User: The target is nucleoside triphosphatase YtkD from Bacillaceae: MYQFQDQNDCQVRLTFEEPGFVKNAKHIWVVCRYNGSWLLTRHKMRGLEFPGGKVEKGETLVDAAKREVREETGAEIEALHFIGQYEVKCGQSIMYKTIFFATISNVAKKTYYYETNGPVLLEELPAELSSQSEFSFIMKDQVLTYTMEQINKLQLI

The starting minibinder is: MSRRELREIAIYINQLLDAFEEDVLRRDDSGDGDDSRDNRAALAFYRAAKRALVRLEYRLYLYDDDD

The predicted pose of the binder on its target:
């Protein structure tokens, strides 16, 4: 279990034990791999990030992951793997995000990507990602770093 | 006003700040600016405002519970 602060100075706890801190997290975040590249989305306001969002009423976490990836990138998930879960505590407010790793079968061009400008493929993430202004602040804390280490440990890439 | 409405307003304000930043960059590239120090100050202001607004929008999004 890991503990650190995010870019908003909120306290983060991160675990790779399944099912994590809570069974019914309200948010998901999906690290996507397509043909040897990382598949991100360009959020209209935040910048480049892996797709994610809120779980809607009546959805499972898996349903939400598939929907958000399709909405924001046009991608279809081939395989979906639970990676971990993190807690974000800002004052008295607490939120949980479930982390998935997904392999992608195909990416279809869409005319509308909701809150994003669609998919971006990167062969590699920059070594100094936290200094790159084009990346979303949610990519700029230790959640991404530890998640990539775990994905490698699990031999999913 | 609901948190969803506040989030939508934050997105709109961010788009306006993008337009202001683009205008300053366009004038600076054309070489018709008479004080590049003022242009740099304006850019720094718009970028700082956008960063703060993005962080606010994200907090509203994270804790928005169907408002």
């Amino acid at each position: 279990m890991y503990q650190f602060q995010d870019q908003n100075d909120c306290q983060v706890r991160l675990t790779f034990e399944e099912p994590g801190f809570v069974k019914n997290a309200k948010h998901i975040w999906v690290v996507c791999r397509y043909n040897g590249s990382w598949l991100l989305t360009r959020h209209k306001m935040r910048g480049l990030e892996f797709p994610g969002g809120k779980v809607e009423k009546g959805e499972t976490l898996v349903d939400a992951a598939k929907r958000e990836v399709r909405e924001e990138t046009g991608a279809e998930i081939e395989a979906l793997h639970f990676i971990g879960q993190y807690e974000v505590k800002c004052g008295q407010s607490i939120m949980y995000k479930t982390i998935f790793f997904a392999t992608i079968s195909n990416v279809a061009k869409k005319t509308y990507y909701y809150e994003t400008n669609g998919p971006v493929l990167l062969e590699e993430l920059p070594a100094e990602l936290s200094s790159q202004s084009e990346f979303s602040f949610i990519m700029k804390d230790q959640v991404l770093t530890y998640t990539m280490e775990q994905i490698n440990k699990l031999q999913l890439i | 006003m609901s948190r969803r409405e506040l989030r939508e307003i934050a997105i709109y304000i961010n788009q306006l700040l993008d337009a202001f930043e683009e205008d300053v960059l366009r004038r600076d590239d054309s070489g018709d600016g008479d004080d590049s120090r003022d242009n740099r100050a304006a850019l720094a202001f718009y970028r700082a405002a956008k960063r703060a607004l993005v962080r606010l929008e994200y907090r509203l999004y994270l804790y928005d519970d169907d408002d």

Model: All structures and binding outcomes here are computed predictions, not measurements.

User: The first step swaps two binder residues, Y61S and L62F. Would the binder hold the target more firmly?

Model: Yes, more firmly, by prediction. In the binder's second helix, L62 touches only target M95, whereas F62 spreads across target V88, C90, S93, I94 and M95. Y61 lies against target H27, G53 and K54; the smaller S61 instead hydrogen-bonds to H27 through its backbone, and the binder shifts. The ring plausibly covers this largely nonpolar patch better, though the swaps share the credit. This becomes the reference, the design to beat.

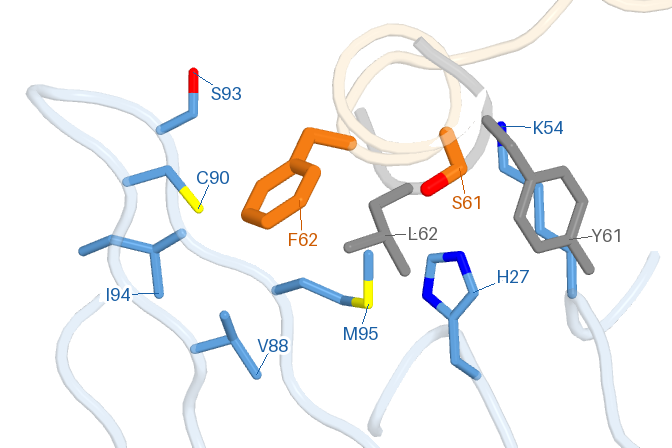
L62F and Y61S near target H27, K54, V88, C90 and S93 to M95, with old side chains gray, new ones orange and target residues blue. These views use one predicted model apiece and draw its polar contacts as dashes; the text follows the consensus of the predictions, so the two can differ.

User: Is the F62L, D66G variant predicted to bind more strongly?

Model: No, it appears far weaker, with no reliable bound pose. D66 has no lasting target contact, so suspicion falls on losing the F62 ring, now without Y61 beside it.

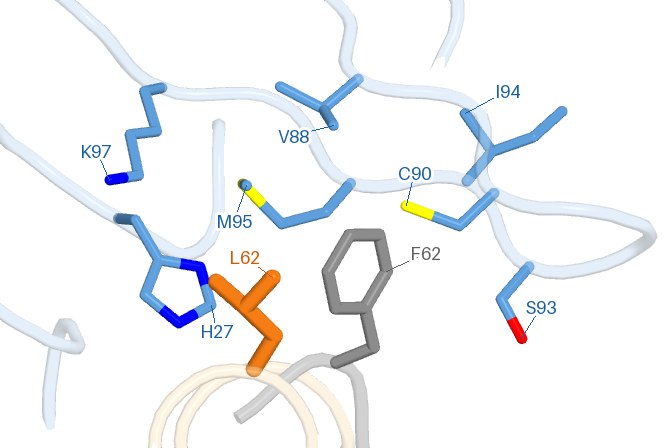
F62L with target V88, C90, I94 and M95.

User: Are N14S, Y58F and R59E together an upgrade or a downgrade?

Model: Neither; a predicted sideways move. F58 adds target C10 and C90 to the tyrosine's contacts. However, S14 loses the hydrogen bond from N14 to target K44's backbone, and E59 gives up R59's contact with target C90. Gains and losses may cancel, and the reference stays.

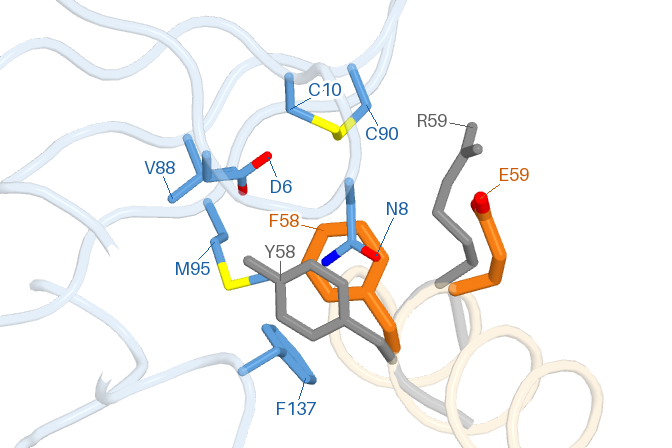
Y58F and R59E with target N8, C10, C90, M95 and F137.

User: Would Y58E with F62M give a firmer hold?

Model: No, a far looser one is predicted, and no dependable pose emerges. Both rings that rest on target M95 disappear, one replaced by a charge that probably suits those nonpolar surroundings poorly. Either swap could be responsible.

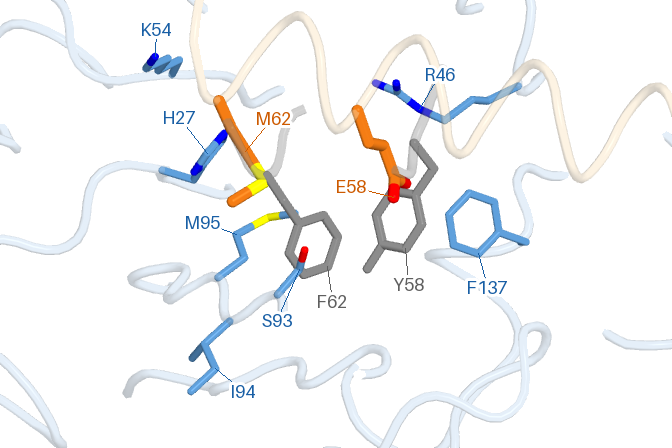
F62M and Y58E with target S93, I94, M95 and F137.

User: Is Y58F alone predicted to bind more strongly?

Model: Yes, it appears to. Y58 touches target N8, M95 and F137; F58 keeps N8 and F137 and trades M95 for C10 and C90. Dropping the hydroxyl seems to let the ring settle against the cysteines, suggesting that its earlier companion swaps masked a benefit. This is the new reference.

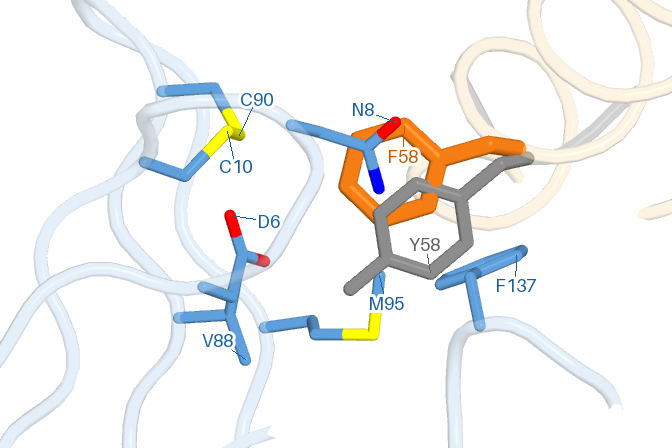
Y58F with target N8, C10, C90, M95 and F137.

User: Upgrade or downgrade: D18Y, S61D and D65Y?

Model: A large predicted downgrade, with no trustworthy pose. In the reference, D18 grazes target K44, S61 bonds to target H27, and D65 forms a salt bridge with target K54. Losing that bridge or putting a charge at 61 could hurt, but the effects cannot be separated.

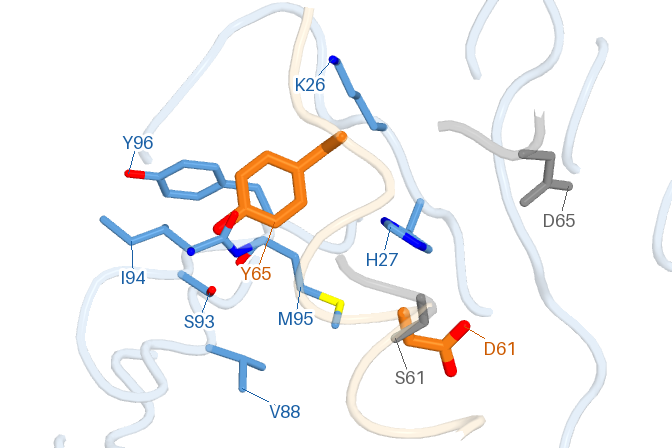
D65Y and S61D laid onto the reference pose, near target K26, H27 and M95.

User: With V54A and F62Y, would the binder hold on more firmly?

Model: No, far less firmly in the prediction, which finds no convincing pose. Binder V54 rests on target M45 and F137, which alanine would cover less well, while Y62 brings a hydroxyl to the patch around target M95. Both are plausible costs.

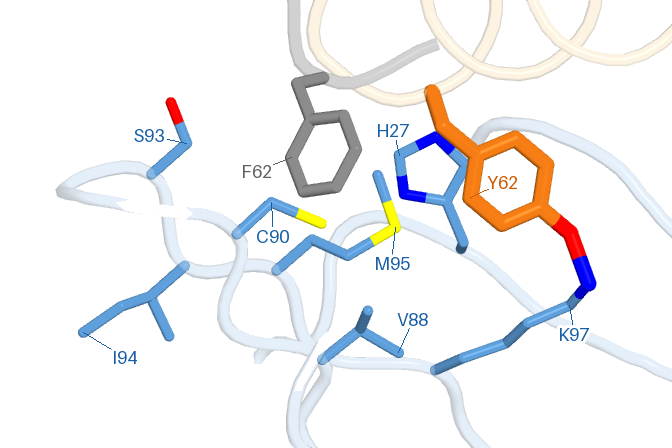
F62Y with target V88, C90, I94 and M95.

User: Is E21M predicted to strengthen binding?

Model: No, it appears weaker. Neither residue at this first-helix position holds a target contact. Elsewhere, binder R7 and I11 both lose touch with target E115, though the contacts do not explain how the swap causes that.

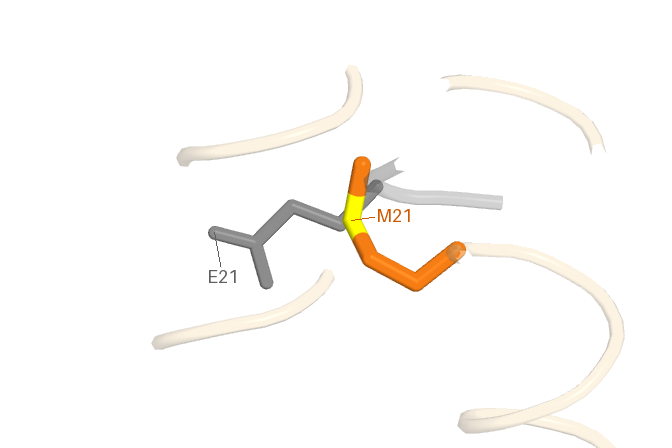
E21M, with no target residue close enough to draw.

User: Do A10R, R55K and D64E make an upgrade or a downgrade?

Model: A steep predicted downgrade; no pose is credible. Binder A10 and R55 only brush target M45 and N8 respectively, while D64 forms a salt bridge with target K26. Arginine might crowd M45, or the longer glutamate might misplace the charge, but no swap is isolated.

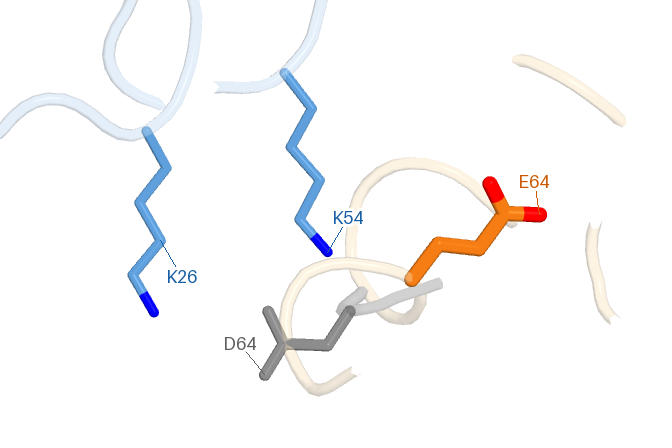
D64E with target K26 and K54.

User: Would D64Y by itself tighten the hold?

Model: No, the predicted hold is far weaker, without a reliable pose. Tyrosine cannot replace the salt bridge to target K26. With the glutamate variant also faring poorly, the binder's tail seems to favor a short acidic side chain here.

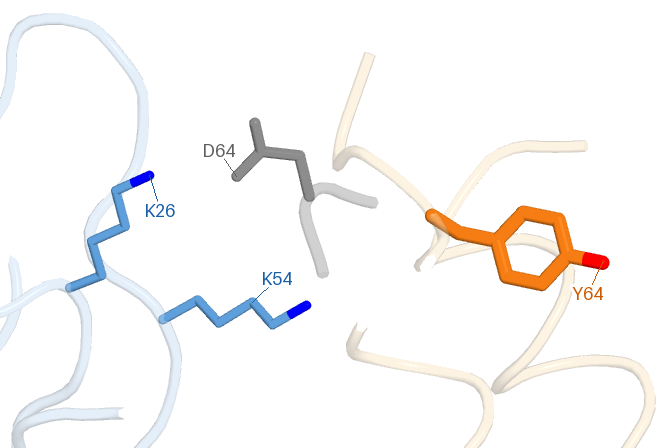
D64Y laid onto the reference pose, beside target K26 and K54.

User: Is F62Y alone predicted to bind more strongly?

Model: No, it appears much weaker, and the pose becomes uncertain. One added hydroxyl is enough, so the earlier loss need not have involved V54A. The patch around target V88, C90 and M95 probably lacks room or a partner for that polar group.

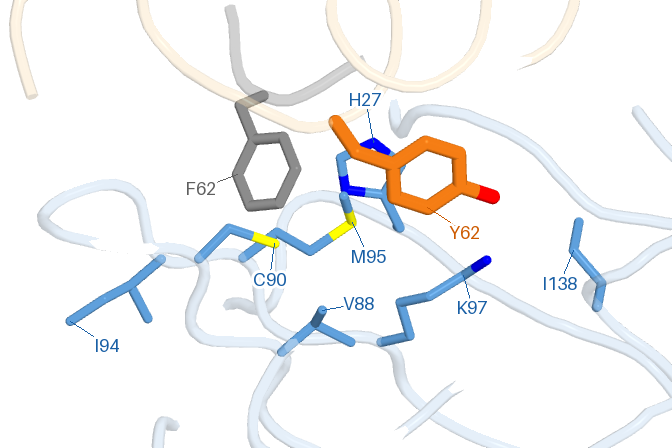
F62Y laid onto the reference pose, among target V88, C90, I94 and M95.

User: Is Q15V with E21M an upgrade or a downgrade?

Model: A predicted downgrade. Valine loses Q15's light touch on target K44, and M21 again contacts nothing. Binder I11 slips off target K44 and E115, and R7 loses its bridge to E115. E21M alone also does worse, so Q15V's share is unclear.

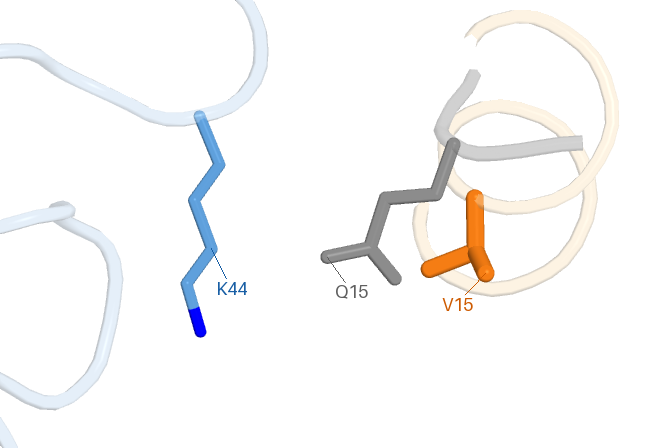
Q15V with target K44.

User: Would Q15V with F45R hold more firmly?

Model: No, less firmly, as modelled. The touch on target K44 goes again, and binder position 45 has no steady target contact either way. The salt bridge to target K54 passes from binder D65 to D64. Removing phenylalanine might disturb the binder's own packing, but that is conjecture.

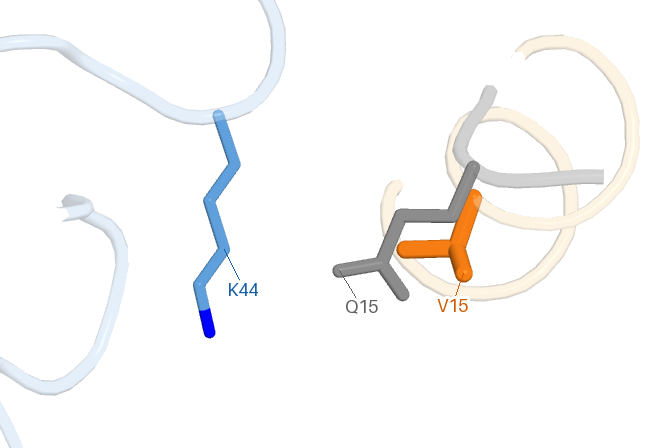
Q15V beside target K44.

User: Is the I13R, Y46A, V54L variant predicted to bind more strongly?

Model: Yes, it appears stronger. Binder L54 keeps valine's contacts with target M45 and F137 and also reaches target R46, while binder L60 gains a backbone hydrogen bond to target K54. Binder positions 13 and 46 stay off the interface. The longer leucine is a likely contributor, though it is not tested alone. All three swaps enter the reference.

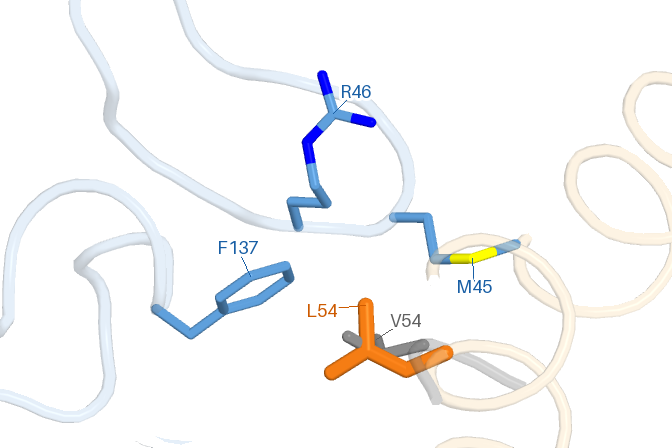
V54L with target M45, R46 and F137.

User: Upgrade or downgrade: R51Q with R59L?

Model: A large predicted downgrade. Neither position contacts the target steadily, before or after. Yet binder L60 and D65 let go of target K54, which pairs with D64 instead. The contacts leave the size of this loss unexplained.

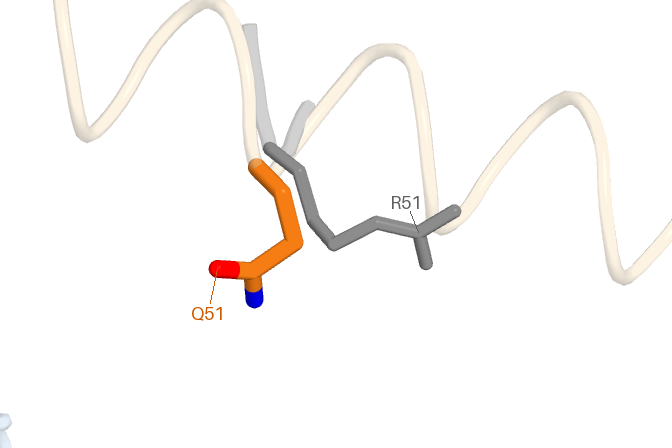
R51Q, with no target residue close enough to draw.

User: Would D32P give a firmer hold?

Model: No, the predicted hold is about as firm as before. This position lies in the loop between the binder's helices, where neither aspartate nor proline engages the target. The reference is unchanged.

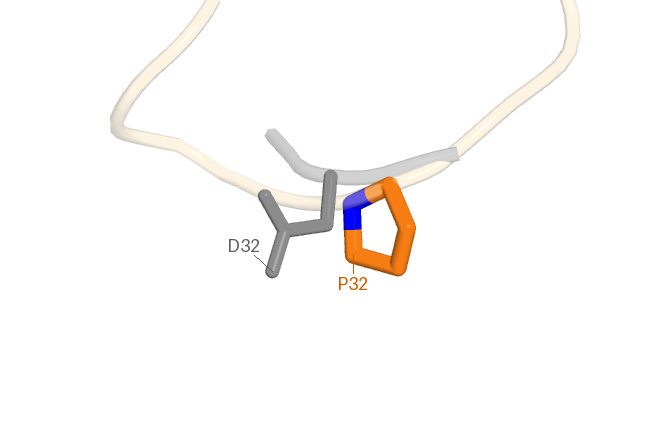
D32P, with the old binder laid onto the new pose and no target residue close enough to draw.

User: Is the N14M, E57D, F62M variant predicted to bind more strongly?

Model: No, it appears far weaker. M14 still touches target M45 but loses the hydrogen bond to target K44's backbone. D57 preserves E57's contact with M45 and salt bridge to target R46. M62 no longer reaches target V88, and binder L60 and Y63 lose their hydrogen bonds to the target. The swaps at 14 and 62 look the likelier culprits, though neither is isolated.

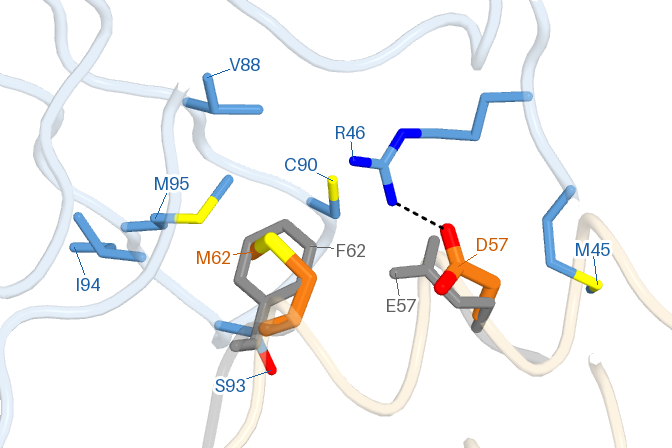
F62M and E57D with target M45, R46, V88, C90 and M95.

User: Which design comes out best, and what does this target want?

Model: The best carries I13R, Y46A, V54L, Y58F, Y61S and L62F. It is predicted to bind far better than the start, with a confidently modelled interface.

Its sequence is: MSRRELREIAIYRNQLLDAFEEDVLRRDDSGDGDDSRDNRAALAFARAAKRALLRLEFRLSFYDDDD

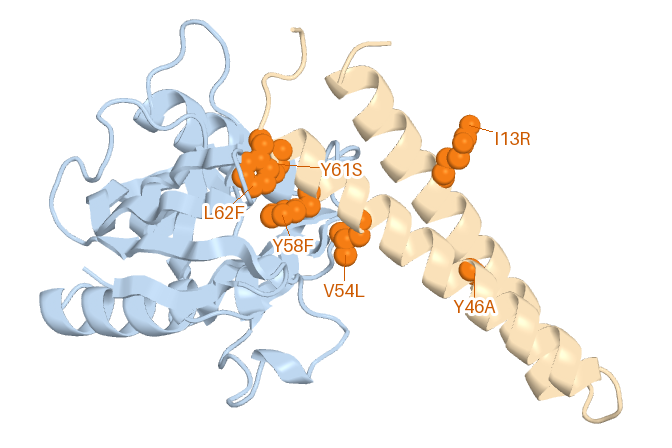
The final complex, with the target pale blue, the binder pale orange and side chains that differ from the start as orange spheres.

The predictions favor a nonpolar face on the binder's second helix: leucine at 54 against target M45, R46 and F137, phenylalanine at 58 against C10, C90 and F137, and phenylalanine at 62 across V88, C90 and S93 to M95. Single swaps favor phenylalanine over tyrosine at both ring positions, especially 62. Evidence for L54 and the small S61 comes only from combined swaps.

Around that core, the favored design pairs binder D64 with target K26, D65 with K54, E57 with R46 and R7 with E115. On the first helix, I11 packs against target H43 to M45, and N14 hydrogen-bonds to K44's backbone.

The predictions disfavor adding a hydroxyl at 62 or replacing D64, and less conclusively, losing the ring at 62 or putting a charge at 58 or 61. Positions away from the target also need care: the loop tolerates D32P, but E21M and the R51Q, R59L pair both weaken predicted binding.